# Reading a Nanobody Interface on a FeoA-like Domain

## The starting design and how it sits

Our target is a bacterial protein, the ferrous iron transporter FeoA-like domain-containing protein. Our binder is a nanobody of 124 residues. The structures and the binding effects discussed here are all computed; plausible as they may be, none has been measured.

Target sequence: MVSLVEIKVGQRVEILDFIDSTVSRFFSCFGIEKGQQITCIAKPGPVIIQRNQQEIAVGRDLSKQIYVKVI

Starting nanobody: QVQLQESGGGLVQTGGSLRLSCKASGRTSSINYMAWSRQAPGKQREFVASIRRSDGRTYYSGSVKGRFTVSRDNAKETVYLQMNDLKPEDSAVYYCAASRYLIIGDYNGGGVYWGRGTQVTVSS

Folding the sequences together gives this model.
Amino acid sequence: MVSLVEIKVGQRVEILDFIDSTVSRFFSCFGIEKGQQITCIAKPGPVIIQRNQQEIAVGRDLSKQIYVKVI
Amino acid sequence: QVQLQESGGGLVQTGGSLRLSCKASGRTSSINYMAWSRQAPGKQREFVASIRRSDGRTYYSGSVKGRFTVSRDNAKETVYLQMNDLKPEDSAVYYCAASRYLIIGDYNGGGVYWGRGTQVTVSS
């Protein structure tokens, strides 16, 4: 289990957990929840993830607060 | 480049309403999202609302959901933020953003354009 900030471009991951419930509720506003699979498509500073057809820039500090597993 | 011009800020009493506007000009073909963020003194800039250019899908922070509405006028390249039931906690400088990505968190790198901001002050 690693944080989102640690994944490499091209890796597909599954969201396992968040650091706390406040962070979980924040991400839920954007439809980002446990069990979802996402792909890192770029890391120009933030981690750019793709979920379906949506490209989302997750800031570096916020990316440390999401726990994932590489799949 | 993309230029953003916010307007509509001001002083309003608690419970009141205000409508912000943000007009985008320049090379907008790569812009997929228009968004509002805000920054109160001594606090980090926080996400408020966003609208996807292609289909108008909206996203809201939990603190404003149900009270604020983001909308667009594609003919005018303008996005709006209707703010209802305003509270003193909503006082901040409101910034418009235009970007390729849905921005969630701090991001000031390439592919994001920010306006100068417009002050909203909610008095009790």
């Amino acid at each position: 289990m690693v944080s989102l900030v640690e994944i490499k471009v091209g890796q597909r991951v599954e969201i396992l957990d968040f650091i706390d419930s406040t962070v979980s509720r924040f991400f839920s506003c954007f439809g980002i929840e446990k069990g979802q699979q996402i792909t890192c498509i770029a890391k120009p500073g933030p981690v750019i993830i793709q979920r379906n057809q949506q490209e989302i820039a997750v800031g570096r500090d916020l990316s440390k607060q999401i726990y994932v597993k590489v799949i | 480049q993309v230029q953003l011009q916010e307007s509509g800020g001001g002083l309003v009493q608690t419970g009141g309403s205000l409508r912000l506007s943000c007009k985008a000009s320049g090379r907008t073909s790569s812009i997929n999202y228009m968004a509002w963020s805000r920054q109160a003194p001594g606090k980090q800039r926080e996400f408020v609302a966003s609208i996807r250019r292609s289909d108008g899908r909206t996203y809201y922070s939990g603190s404003v959901k149900g009270r604020f509405t983001v909308s667009r006028d594609n003919a005018k390249e303008t996005v709006y933020l209707q703010m209802n039931d305003l509270k003193p906690e909503d006082s901040a400088v409101y910034y418009c953003a235009a970007s390729r990505y849905l921005i969630i968190g701090d991001y000031n790198g390439g592919g994001v354009y920010w306006g100068r901001g417009t002050q909203v002050t909610v008095s009790s």

Residues are numbered sequentially along each chain, so the nanobody numbers follow no antibody scheme.

How does the nanobody sit? Mostly on its third loop, CDR3, which lies along the target strand running from Q54 to V58. Binder R100 forms a salt bridge with target E55. Y101 packs against I48, E55 and A57. L102 rests on F30 and I56, while its backbone hydrogen-bonds to the backbone of E55 and A57. I104 reaches F26, F27, F30, I56 and V58, with another backbone-to-backbone hydrogen bond at A57. Y107 sits on P46. From the side, CDR2 residue Y59 packs on F30 and hydrogen-bonds to Q54, and framework residue F47 also leans on F30.

## The charged contact at E55

Problem: I'm planning to introduce R100P. In the starting design, R100 in CDR3 holds a salt bridge with target E55. What happens to binding?

Solution: Predicted binding decreases, so the starting design remains the running best. The model doesn't place P100 with confidence, so we can't read its new contacts. Proline has no charge, and the likely cost is the lost partner for E55.

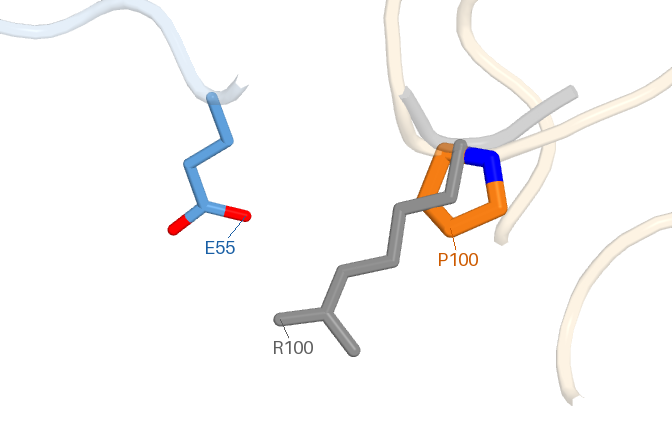
Close-up of R100P, with the old side chain in gray, the new one in orange and target residue E55 in blue. Each close-up shows one of several predicted models, with close polar atoms joined by dashes; some don't hold up in repeat predictions, and the text doesn't count them.

Problem: Now take the same arginine, with the same salt bridge to E55, and try R100Y. Does this mutant retain less affinity for the target than the running best?

Solution: Yes, it is predicted to retain less, and the running best stays put. Y100 has no reliable position in the model either. Tyrosine is large and can form hydrogen bonds, but it carries no positive charge to pair with the glutamate, which probably matters here.

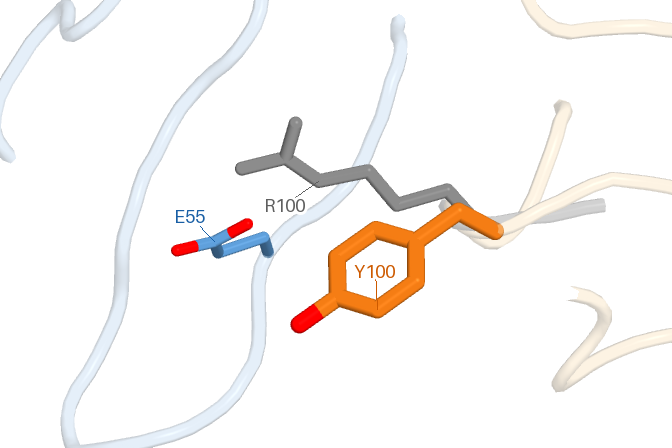
Close-up of R100Y beside target residue E55.

## The edge of CDR2 near Q54

Problem: Move to CDR2, where R52 makes only slight contact with target Q54. The swap is R52H. Where does the mutant land relative to the running best?

Solution: Above it, by prediction, and R52H is carried forward. Yet H52 shows no lasting contact with the target at all. The contacts therefore don't explain the gain, and we shouldn't invent a new bond to account for it.

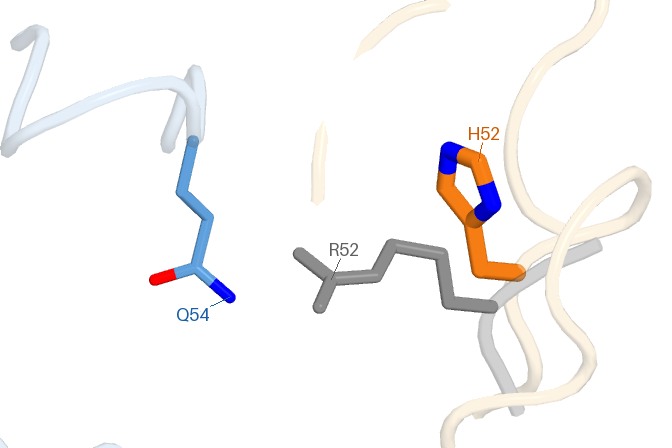
Close-up of R52H beside target residue Q54.

## The later stretch of CDR3, by P46

Problem: Two swaps arrive together, Y107F + G110L. Y107 packs on target P46, while G110, further along CDR3, has no stable contact with the target. How does the double mutant stack up against the running best on binding?

Solution: Far ahead of it, the model predicts, so both swaps join R52H in the running best. F107 now covers P46, A57 and G59, and L110 packs on P44 and P46. Elsewhere, binder Y33 in CDR1 gains a hydrogen bond to Q54. The added nonpolar contact around the prolines plausibly helps, but the swaps come as a pair and neither can claim the credit alone.

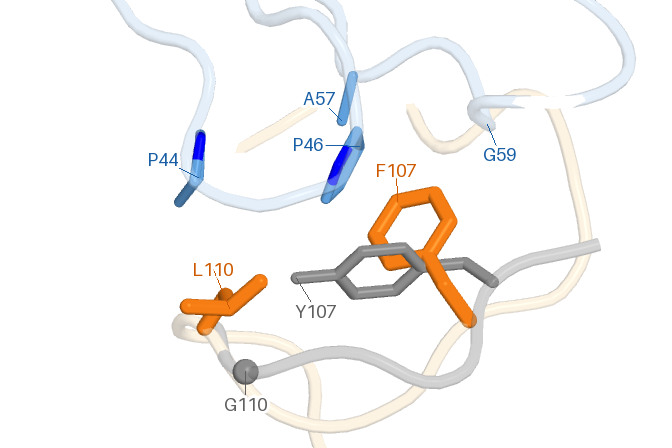
Close-up of Y107F + G110L, with target residues P44, P46, A57 and G59.

## Along CDR3, from E55 to L62

Problem: I'm planning to introduce L102I + G109A. L102 packs on F30 and I56 and makes backbone hydrogen bonds with E55 and A57; G109 has no steady target contact. What happens to binding?

Solution: Predicted binding decreases, and by a lot, so neither swap is kept. I102 keeps the backbone hydrogen bonds and still packs on I56, but it touches Q54 instead of F30. A109, like the glycine, makes no stable contact. Losing the nonpolar contact with F30 may be part of the cost, though the pair doesn't separate the two swaps.

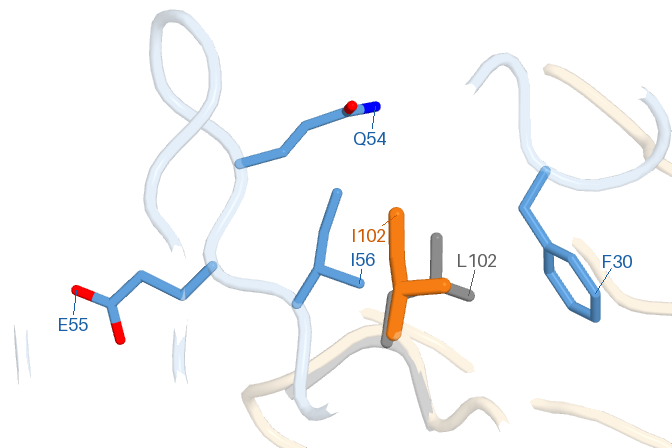
Close-up of L102I, with target residues F30, Q54, E55 and I56.

Problem: Try L102I again, this time with F107Y. L102 has the contacts just described, and F107 covers P46, A57 and G59. Does this mutant retain less affinity than the running best?

Solution: Yes, far less by prediction, and the running best is unchanged. Neither new residue is placed with confidence. F107Y adds a polar hydroxyl where the phenylalanine meets largely nonpolar neighbors, but L102I changes too, so we can't assign the loss to either.

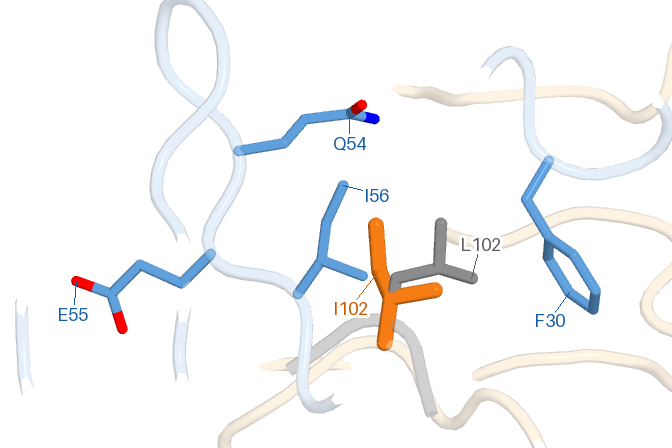
Close-up of L102I, with target residues F30, Q54, E55 and I56.

Problem: Next comes Y101D + L110Y. Y101 packs on I48, E55, I56 and A57; L110 packs on P44 and P46. Where does the mutant land relative to the running best?

Solution: Far below it, according to the prediction, and both swaps are dropped. The model is unsure where D101 and Y110 go. Aspartate gives up a broad aromatic ring and brings a negative charge close to negative E55, a likely handicap, though L110Y may contribute as well.

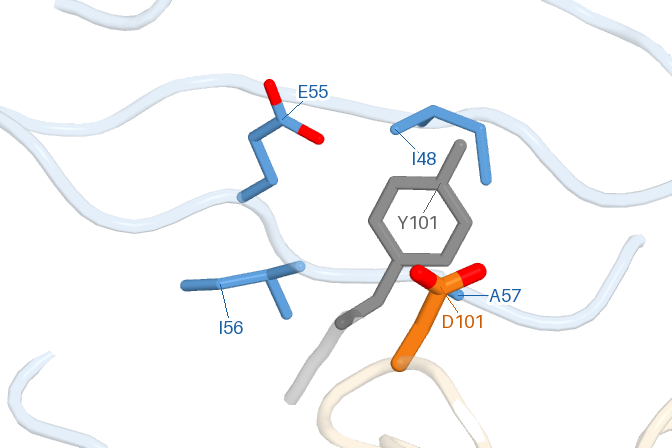
Close-up of Y101D, with target residues I48, E55, I56 and A57.

Problem: Here is a single swap, L102V. The leucine packs on F30 and I56, and its backbone bonds to the backbone of E55 and A57. How does the mutant stack up against the running best?

Solution: Far behind it in predicted binding, so L102 remains. V102 can't be positioned reliably. Valine is nonpolar too, but smaller, so it may fill the space against F30 and I56 less well. With nothing else changed, this loss belongs to position 102.

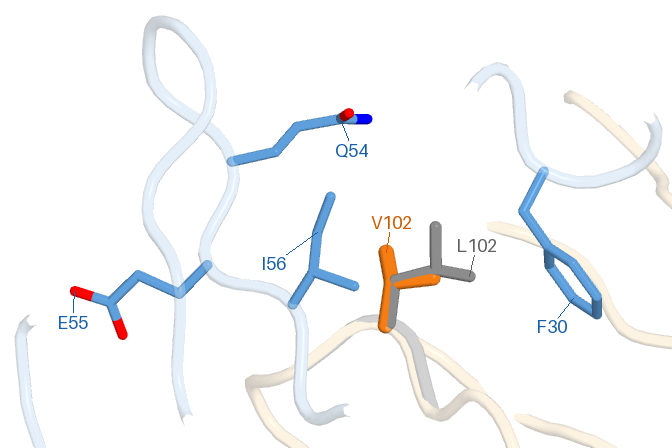
Close-up of L102V, with target residues F30, Q54, E55 and I56.

Problem: I'm planning to introduce L102I + D106Y. L102 still bridges F30 and I56, with its backbone hydrogen bonds to E55 and A57, whereas D106 has no lasting target contact. What happens to binding?

Solution: It is predicted to decrease sharply, and the running best holds. Neither I102 nor Y106 has a trustworthy placement. Isoleucine's different shape may suit the leucine's site poorly, but the large aromatic side chain at 106 could also disturb the loop.

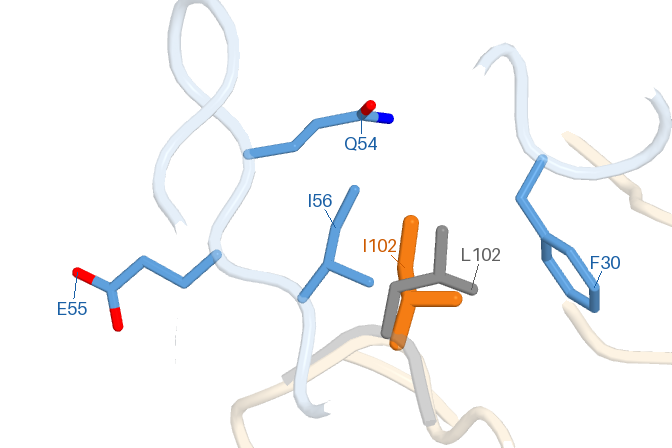
Close-up of L102I, with target residues F30, Q54, E55 and I56.

Problem: Return to R100 and its salt bridge with E55, and reverse the charge with R100E. Does this mutant retain less affinity than the running best?

Solution: Yes, the model expects it to retain far less, and R100 stays. E100 has no dependable position. Two negative side chains tend to repel each other, so this swap probably replaces an attraction with a clash of charge.

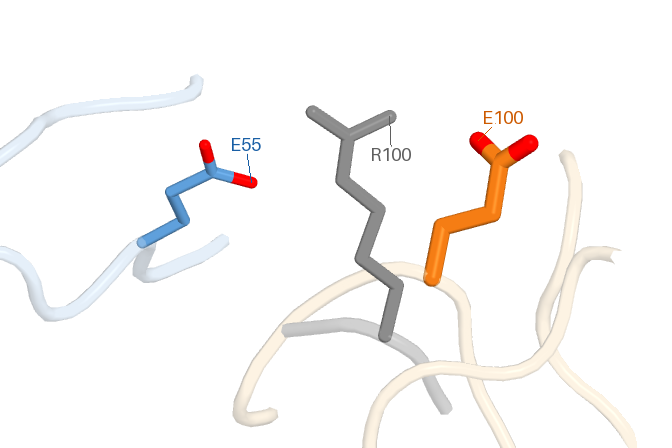
Close-up of R100E beside target residue E55.

Problem: Between L102 and I104 sits I103, which makes only light contact with F30 and A57. The swap is I103L. Where does the mutant land relative to the running best?

Solution: Above it, in the model's estimate, so I103L is carried forward with R52H, Y107F and G110L. L103 touches the same two residues just as lightly. The listed contacts don't reveal why leucine does better here.

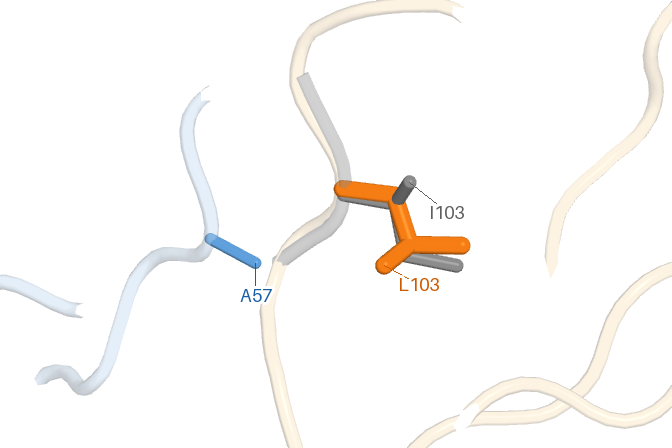
Close-up of I103L beside target residue A57.

Problem: Consider L102Y + I104M. L102 packs on F30 and I56 and has backbone hydrogen bonds with E55 and A57. I104 packs on F26, F27, F30 and I56, and its backbone bonds to the backbone of A57 and G59. How does the mutant stack up against the running best?

Solution: Far behind it, by prediction, so both original residues stay. Neither Y102 nor M104 settles into a confident position. Tyrosine is bulkier than leucine and more polar, which may not suit that site, but the methionine changes a second major contact at the same time.

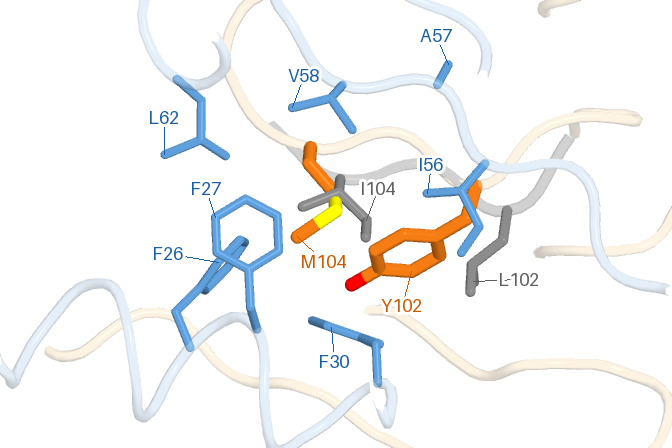
Close-up of L102Y + I104M, with target residues F26, F27, F30, I56, A57, V58 and L62.

Problem: I'm planning to introduce L103M, starting from a leucine that lightly touches F30 and A57. What happens to binding?

Solution: Predicted binding stays put, and the running best keeps L103. M103 makes the same light contacts, although F107 no longer packs on G59. Methionine is also nonpolar and flexible, which may be why the change is tolerated.

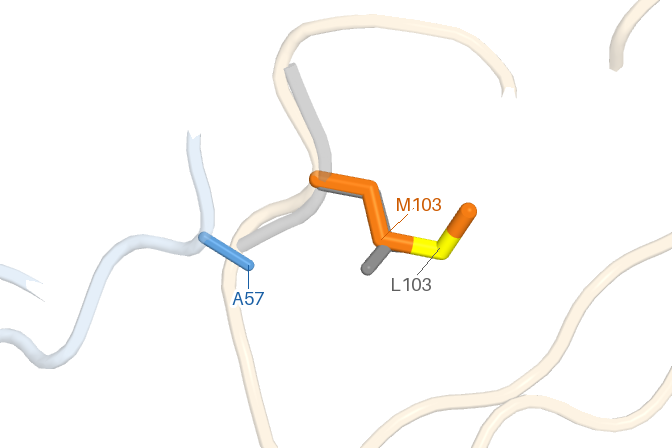
Close-up of L103M beside target residue A57.

Problem: Same position, same light contacts with F30 and A57, but now the swap is L103T. Does this mutant retain less affinity than the running best?

Solution: Yes, far less according to the prediction, so L103 stays. T103 still touches F30 and A57 lightly, but Y101 loses its packing on I56. Threonine is smaller and more polar than leucine, which may suit this spot poorly, even though its direct contacts look alike.

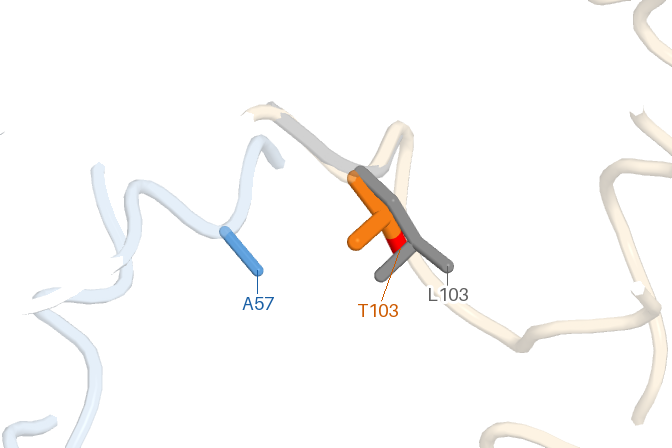
Close-up of L103T beside target residue A57.

Problem: G105 has no side chain and makes only slight contact with target L62. The swap is G105K. Where does the mutant land relative to the running best?

Solution: Far below it in predicted binding, and the glycine is retained. K105 is not placed with confidence. A long, charged side chain next to a nonpolar leucine is a plausible source of trouble.

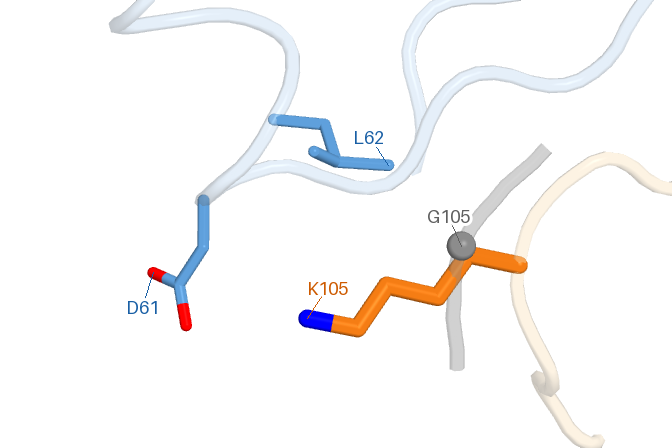
Close-up of G105K, with target residues D61 and L62.

Problem: Now L102E + I104L. L102 contributes its packing on F30 and I56 plus backbone bonds to E55 and A57; I104 packs on F26, F27, F30 and I56, with backbone bonds to A57 and G59. How does the mutant stack up against the running best?

Solution: Far behind it, the model predicts, and neither swap is kept. E102 and L104 both lack a confident placement. Glutamate puts a charge where a nonpolar side chain meets F30 and I56, a likely penalty, but I104L could add to it.

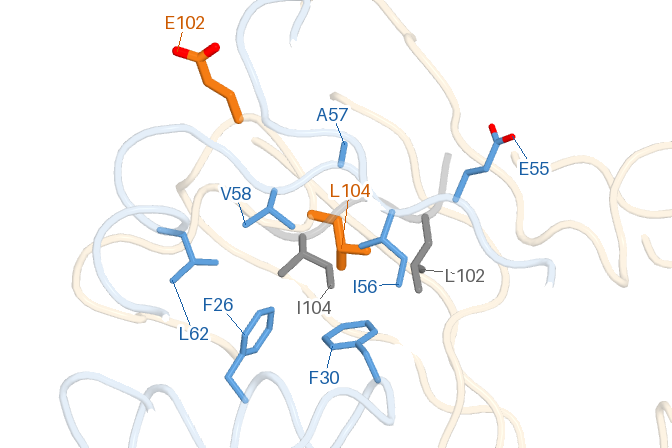
Close-up of L102E + I104L, with target residues F26, F30, E55, I56, A57, V58 and L62.

## The CDR2 tyrosine beside F30

Problem: I'm planning to introduce Y59Q. Y59 packs on F30 and hydrogen-bonds to Q54. What happens to binding?

Solution: Predicted binding decreases by a large margin, so Y59 stays. Q59 still packs on F30, but the hydrogen bond to Q54 is gone, and Y101 loses its contact with I56. Glutamine is polar but has no aromatic ring, so it probably replaces only part of what tyrosine offers.

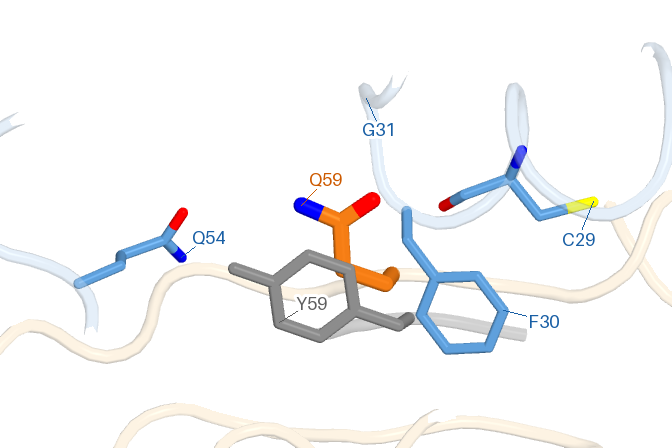
Close-up of Y59Q, with target residues C29, F30, G31 and Q54.

## What this target wants from a binder

The overall best design carries R52H, I103L, Y107F and G110L, and is predicted to bind far better than the start.

Final nanobody: QVQLQESGGGLVQTGGSLRLSCKASGRTSSINYMAWSRQAPGKQREFVASIHRSDGRTYYSGSVKGRFTVSRDNAKETVYLQMNDLKPEDSAVYYCAASRYLLIGDFNGLGVYWGRGTQVTVSS

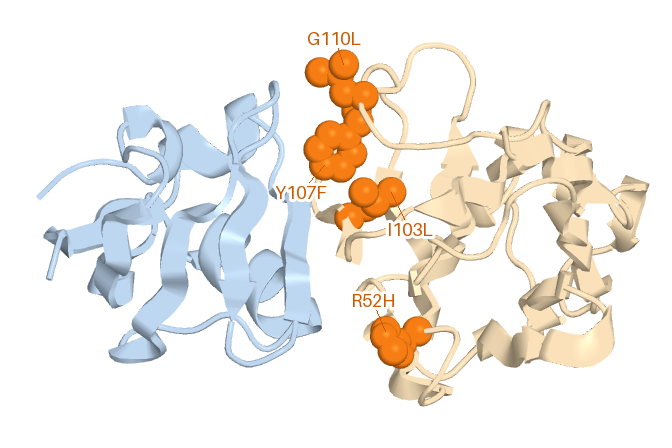
The whole final complex, with the target in pale blue, the binder in pale orange and the side chains that differ from the start as orange spheres.

What do the predictions favor? At E55, a positive charge: R100 outranks proline, tyrosine and, by a wide margin, glutamate. Against F30 and I56, leucine at 102: valine alone costs a great deal, and isoleucine, tyrosine and glutamate all fail in pairs. Next door, 103 accepts isoleucine, leucine or methionine, with leucine and methionine level, but not threonine.

At 59, keep the tyrosine, which combines a ring for F30 with a hydrogen bond to Q54. At 105, glycine is favored over lysine. Near P44 and P46, phenylalanine at 107 and leucine at 110 work well together, though their separate shares are unknown. Y101 and I104 make broad contacts worth preserving, but their replacements are tested only alongside other swaps. Histidine at 52 is favored over arginine for reasons the contacts don't show.

Above all, the predictions advise against negative charge facing E55, and against assuming that one nonpolar side chain can stand in for another: at 102, even a modest change in size is expected to be costly.